# Designing a minibinder for a peptidase inhibitor family I36 protein

The target is a peptidase inhibitor family I36 protein from Actinomadura rudentiformis.

Target sequence: MPAAFMIGALAPVGAVPSAHAEPAPRPFSAASAKDIRDCPDRRICVWTGENFAGIIQIYTETAAGNCTITALNYRSAYNRTGRSQRLWAFGCRGTNRTIANGSAIPAVGPYRSIGG

Starting binder sequence: QSKIEEELEGFAESLKAQMDAAKAAGDKKLIANLKEVQKSIIEVIEEEIEYFKENGKDTSFLEALLKRVKSIQ

Modelled complex:
């Protein structure tokens, strides 16, 4: 049951209100992938292997100040969210690097989270 | 409850839902991938429990979550 005071919350895959209405599952993909063309528009995608190989995980943009834990370690990434994102070790702690909108990085990490 | 705990709980719920759907669809490749995710999330929860202990934080939520994730079939 949606809470009335959460009017305007959107689920972008999503318009899941995260703060006060209802906890919703954080969606992720666990599909096998072959290249960056498997990453949908308006998403950030990470692959377990280098060069966009292995299991693809597909996420929406991580908002500033937030941290998205990925379901698996990843070693390549493609950012189509429209905003800069940050690739992180687990929990958005430790090692990290920026990934600009439109950028595909064929070898990183391994990393385990995404920051806004 | 911390933001990381909320994220891990959301993953556990999503993992359960996706595993159920993949099994209902008979999608063996997806099932195998989801089992890899399950194993990886178990490892992460275990690491986060240790991080909480090192920082003097209560681990009871994460310990309960770990049991939930381990039980997903």
């Amino acid at each position: 049951m949606p809470a009335a005071f959460m009017i305007g919350a959107l689920a972008p895959v999503g318009a899941v209100p995260s703060a006060h209405a209802e906890p919703a599952p954080r969606p992720f993909s666990a599909a096998s992938a072959k290249d960056i063309r498997d990453c949908p528009d308006r998403r950030i995608c990470v692959w377990t292997g280098e060069n966009f190989a292995g299991i693809i995980q597909i996420y929406t943009e991580t908002a500033a100040g937030n941290c998205t834990i990925t379901a698996l370690n990843y070693r390549s990434a493609y950012n189509r969210t429209g905003r800069s994102q940050r690739l992180w070790a687990f929990g958005c702690r430790g090692t990290n690097r920026t990934i600009a909108n439109g950028s595909a990085i064929p070898a990183v990490g391994p990393y385990r989270s995404i920051g806004g | 409850q911390s933001k990381i705990e909320e994220e891990l709980e959301g993953f556990a719920e999503s993992l359960k839902a996706q595993m159920d759907a993949a099994k209902a669809a008979g999608d063996k490749k997806l099932i195998a991938n989801l089992k890899e995710v399950q194993k990886s999330i178990i490892e992460v929860i275990e690491e986060e429990i240790e991080y909480f202990k090192e920082n003097g934080k209560d681990t009871s939520f994460l310990e309960a979550l770990l049991k939930r994730v381990k039980s997903i079939q």

Nothing here is measured: every structure and every effect on binding is a model's prediction.

## Contacts with the target's F28, A30 and F90

Could L15F/E48L weaken the predicted interaction? The binder's L15, in its first helix, rests against the target's F28. Its E48, in the second helix, lies against the target's F90 and forms a salt bridge with R93.

Yes, it likely weakens it greatly, and no reliable bound structure emerges. Leucine cannot pair with arginine's charge, and phenylalanine may crowd F28, but either replacement could be responsible. The starting design remains the parent sequence, the one on which the next candidate is built.

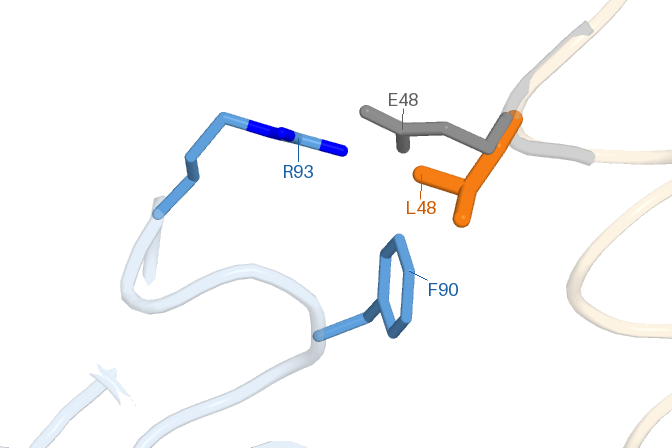
E48L beside the target's F90 and R93, overlaid on the parent's pose, with the old side chain gray, the new one orange and target residues blue. These views use one predicted model apiece and draw its polar contacts as dashes; the discussion ignores those that don't recur across predictions.

Does N33F/I41F raise, lower or preserve predicted binding? In the second helix, N33 hydrogen-bonds to the target's S32 and the backbone of A30, and touches A30 and I55. The binder's I41 only grazes the target's A71 and R112.

It lowers it sharply, and the model cannot place the binder with confidence. Phenylalanine cannot make asparagine's hydrogen bonds, a plausible cost, though the extra bulk at 41 may also matter. Neither replacement is kept.

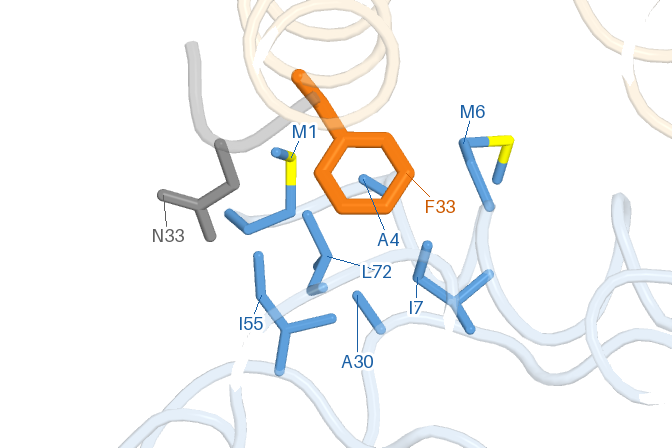
N33F with nearby target residues, including A30, I55 and L72.

How does L30F affect the computed favourability of binding? The binder's L30, in the second helix, sits against the target's A30.

It goes down, and the binding geometry becomes uncertain. A rigid aromatic ring may fit poorly against this small loop residue. The parent sequence keeps its leucine.

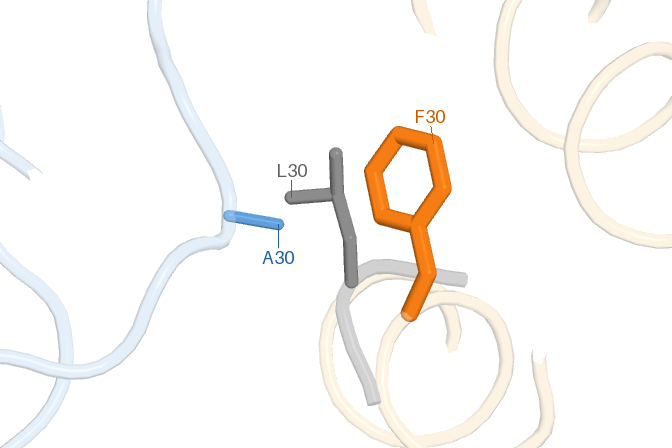
The binder's L30F next to the target's A30.

Is the E48M candidate predicted to be a stronger binder than the parent sequence, or a weaker one? This time the glutamate that meets the target's F90 and R93 changes alone.

A weaker one, with no dependable pose. Methionine could still lie against an aromatic ring, but it has no charge to offer R93. The salt bridge therefore seems to matter, which also fits the earlier result with leucine here. E48 stays.

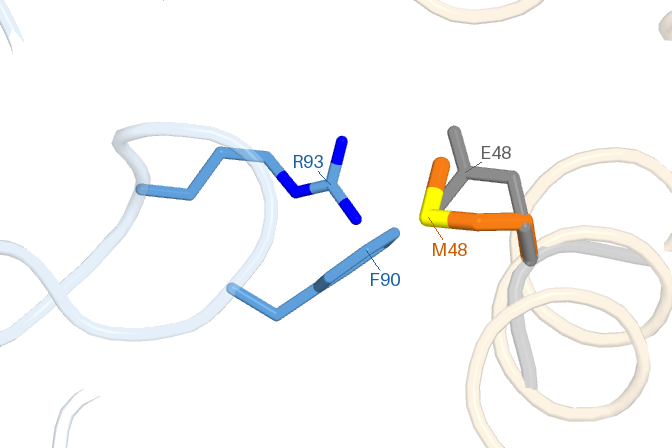
E48M beside the target's F90 and R93, overlaid on the parent's pose.

## The target's R26 loop and the stretch from I69 to N73

Tighter or looser predicted binding after F11Y/S40H? F11, in the first helix, nestles against the target's F28, I69, T70 and A71. S40, in the second, hydrogen-bonds with the target's R112.

Tighter. Y11 keeps those contacts, adds packing against R26, and hydrogen-bonds to R26, Y59 and the backbone of I69 and A71. H40 lies against the target's A71, L72 and N73, with hydrogen bonds to N73 and the backbone of T70. Both side chains combine a ring with polar atoms, which probably suits a surface where hydrophobic groups sit beside available backbone. Their contributions cannot be separated, and both enter the parent sequence.

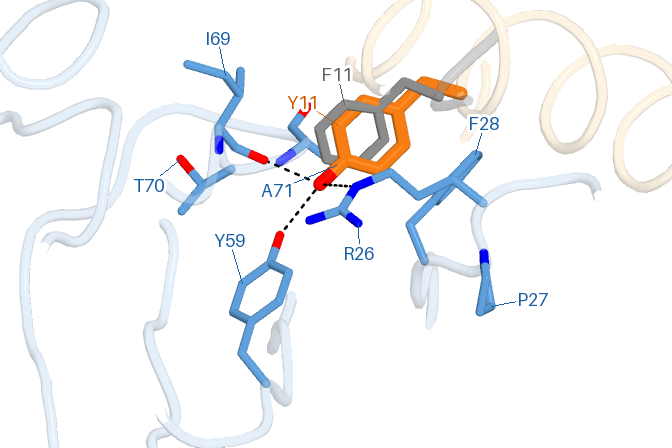
F11Y among the target's R26, P27, F28, Y59, I69, T70 and A71.

Could K3F/Y51H weaken the modelled interaction? K3, near the start of the first helix, has no consistent target contact, while Y51, late in the second, leans on the target's R93.

Yes, and probably by a lot. Neither F3 nor H51 holds a contact with the target, and the binder's Y11 loses its hydrogen bond to R26. Tyrosine's larger ring may support arginine better than histidine's does, although the new hydrophobic group at 3 could share the blame. The pair is dropped.

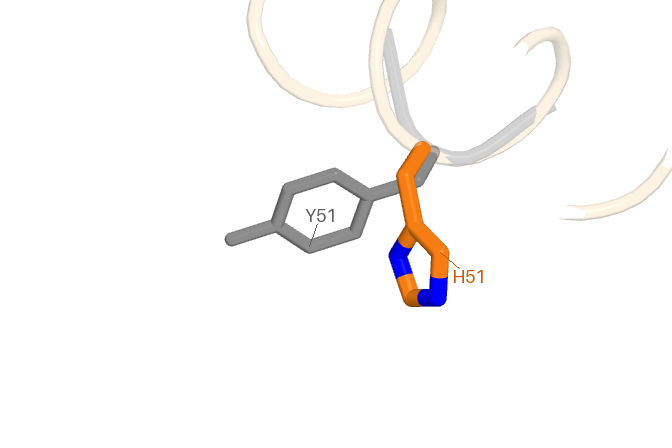
Y51H with the parent binder overlaid on the new pose, and no target residue close enough to draw.

Does S14N/H40G raise, lower or preserve predicted binding? S14, in the first helix, hydrogen-bonds to the backbone of the target's R26 and touches F28. The binder's H40 engages the target from T70 to N73.

It lowers it substantially, leaving no trustworthy complex. Glycine removes all of histidine's side-chain contacts and tends to destabilise helices, while asparagine may be too large for serine's close approach to the backbone. Either could explain the loss, and the parent sequence is unchanged.

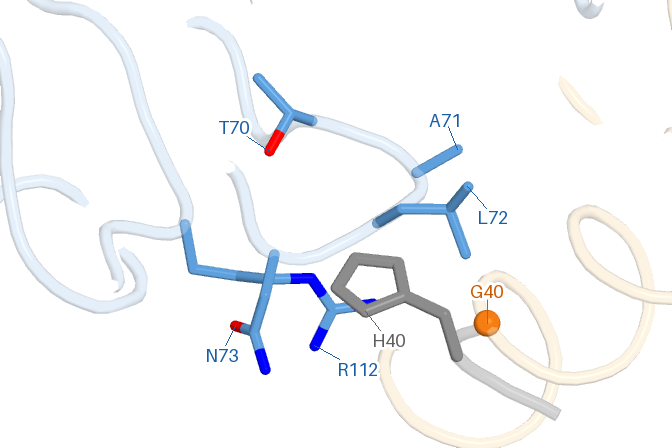
H40G beside the target's T70, A71, L72, N73 and R112.

What does Q18E do to the computed favourability of binding? Q18, in the first helix, lies against the target's F28 and hydrogen-bonds to its backbone.

It goes down steeply, and the model finds no convincing placement. Glutamate has nearly the same shape as glutamine, but it carries a charge and cannot donate a hydrogen bond. That suggests this spot needs the neutral amide, and Q18 stays.

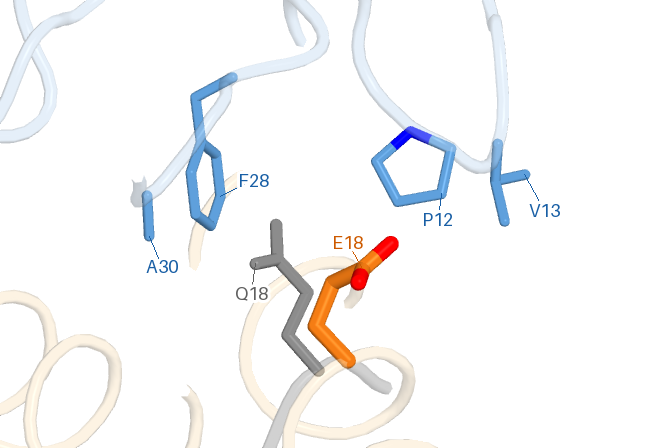
Q18E near the target's P12, V13, F28 and A30.

## The second helix and the edges of the interface

Which better describes the F52K candidate: a stronger predicted binder than the parent sequence, or a weaker one? F52, late in the second helix, has no lasting contact with the target.

A much stronger one. K52 makes no lasting contact either, though the binder's H40 now also packs against the target's R112. The contacts do not explain so large a gain. Lysine may simply suit a position outside the interface better than a hydrophobic ring does. F52K joins the parent sequence.

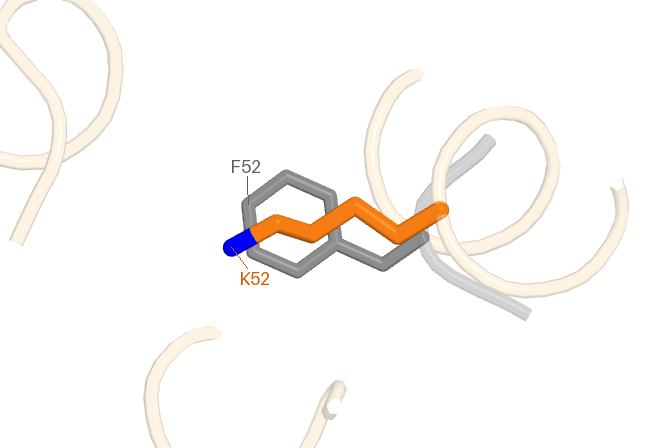
F52K, with no target residue close enough to draw.

Tighter or looser modelled binding after E36L? E36, in the second helix, only brushes the target's L72.

Much looser. L36 makes just glancing contact with the target's I55 and L72, so the contacts leave the drop unexplained. Perhaps a partly exposed leucine gains too little burial to make up for the lost charge. The glutamate is retained.

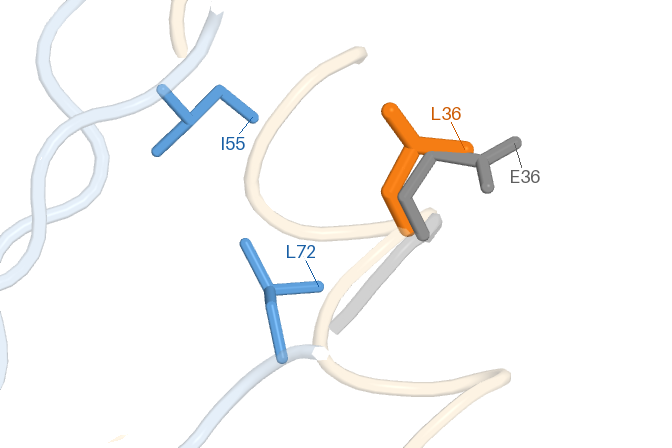
E36L near the target's I55 and L72.

Could V44E/Y51K weaken the predicted interaction? Both positions lie in the second helix, with V44 against the target's F90 and Y51 against its R93.

Yes, it likely weakens it severely, and the bound arrangement is no longer reliable. Glutamate would put a charge beside a hydrophobic ring, and lysine would face a positively charged arginine. Both are plausible penalties, and neither replacement is carried forward.

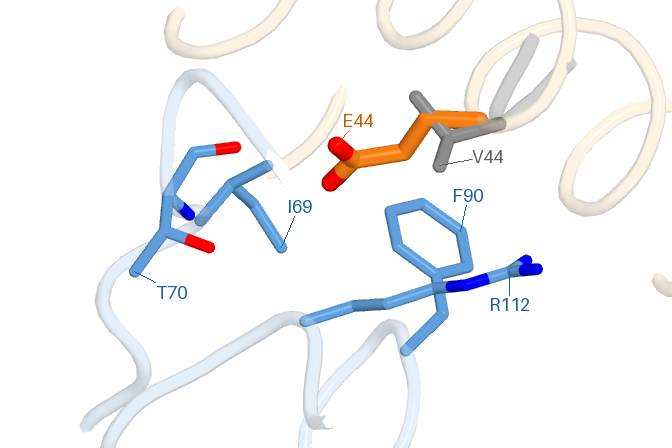
V44E near the target's I69, T70, F90 and R112, overlaid on the parent's pose.

## Contacts with the target's I69, F28 and A30 loop

Does I4V/Q18L raise, lower or preserve predicted binding? In the first helix, I4 packs against the target's I69 and F90, and Q18 makes its backbone hydrogen bond to F28.

It lowers it a great deal, with no well-defined pose. Leucine, like glutamate before it, cannot donate that hydrogen bond, and valine shortens the hydrophobic reach at position 4. The result fits a need for glutamine at 18 without isolating it. Both original residues stay.

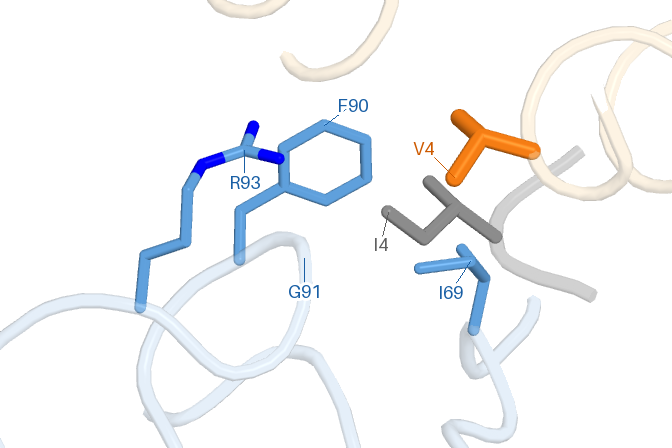
I4V beside the target's I69, F90, G91 and R93.

How is the computed favourability of binding affected by N33L? In the current parent sequence, N33 hydrogen-bonds to the backbone of the target's A30 and touches A30 and I55.

It falls a long way, and the binder's position becomes doubtful. Leucine is close to asparagine in size, so the missing polar group is a likelier cause than crowding. That also fits the earlier phenylalanine candidate. N33 is kept.

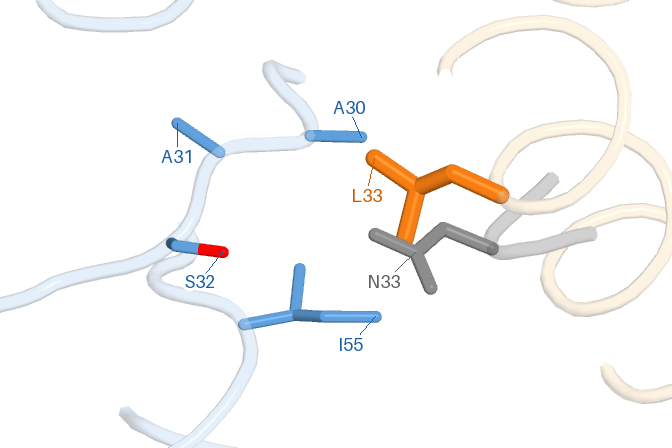
N33L beside the target's A30, A31, S32 and I55.

Is the L30K/V44A candidate expected to bind more strongly than the parent sequence, or more weakly? By now the binder's L30 only skims the target's A30, while V44 still rests on F90.

More strongly. K30 skims A30 just as lightly, and A44 still reaches F90. Elsewhere, the binder's K3 gains a hydrogen bond to the backbone of the target's C67, and E36 settles against I55. H40 gains a backbone hydrogen bond with R112, but loses its bond to T70 and its packing on A71 and R112.

Alanine favours helices and may let this one sit a little differently, while lysine suits a position at the rim. Neither can be credited alone, and both pass into the parent sequence.

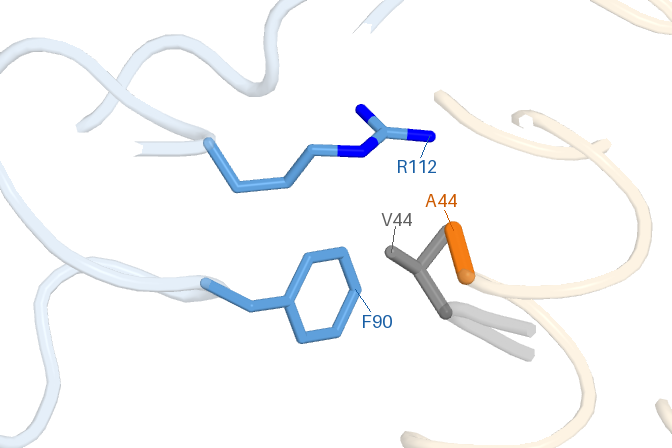
V44A beside the target's F90 and R112.

Tighter or looser predicted binding after N33Y? Here N33 hydrogen-bonds to the target's S32 and the backbone of A30, and packs against A30 and I55.

Far looser. Y33 keeps only the contact with I55. The binder also loses the hydrogen bonds from K3 to C67 and from Y11 to R26, along with E9's packing on the target's P23. Tyrosine's hydroxyl probably sits too far out to stand in for the short amide, so, like leucine and phenylalanine, it would leave the loop without its partner. The replacement is set aside.

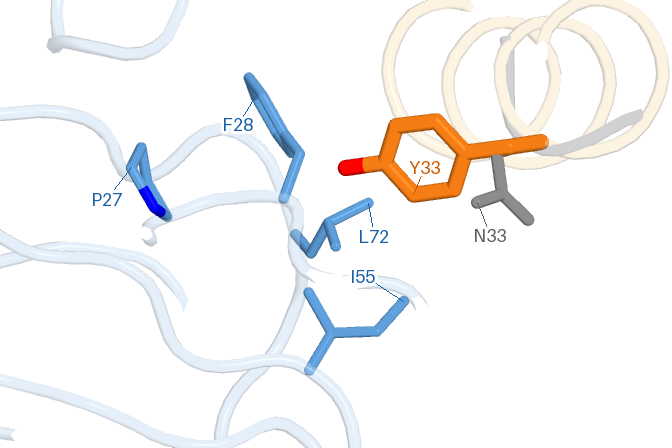
N33Y near the target's P27, F28, I55 and L72, with the parent binder overlaid on the new pose.

Could V37F weaken the modelled interaction? V37, midway along the second helix, fits against the target's F28 and L72.

Yes, it likely weakens it markedly. The binder shifts, and F37 merely grazes L72. The binder's I4 picks up the target's G91, but K3 loses its bond to C67, and E7 loses both its packing and its salt bridge with R26. The ring seems too large for the space that valine fills, and V37 stays.

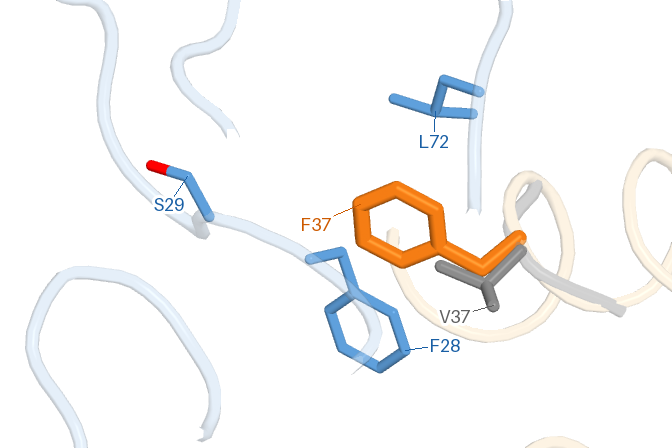
V37F near the target's F28, S29 and L72, with the parent binder overlaid on the new pose.

## The whole interface

The best design carries F11Y/L30K/S40H/V44A/F52K. It is predicted to bind far better than the starting design, and its interface is modelled with confidence.

Final binder sequence: QSKIEEELEGYAESLKAQMDAAKAAGDKKKIANLKEVQKHIIEAIEEEIEYKKENGKDTSFLEALLKRVKSIQ

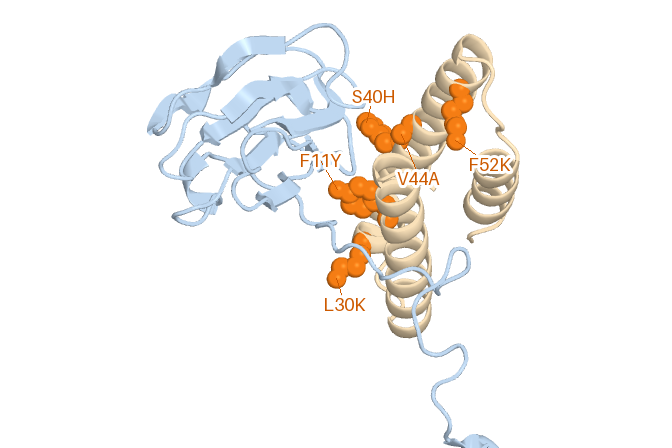
The final complex, with the target pale blue, the binder pale orange and the side chains that differ from the start as orange spheres.

The predictions favour a binder that surrounds the target's F28 with Y11, S14, L15, Q18, L34 and V37, and hydrogen-bonds to the nearby loop backbone through G10, S14, Q18 and N33. Single replacements support neutral amides at 18 and 33 and a compact hydrophobic side chain at 37. Rings with polar atoms at 11 and 40, introduced together, suit the target's stretch from I69 to N73.

Acidic side chains at 7 and 48 pair with the target's R26 and R93, and the binder's Y51 also rests on R93. Its I4 and A44 supply nonpolar contact with the target's F90. At the rim and beyond, the model favours glutamate at 36 and lysine at 52, and accepts lysine at 30.

The predictions argue against aromatic bulk at binder positions 30, 33 and 37, a negative charge at 18, and hydrophobic side chains in place of N33, E36 or E48.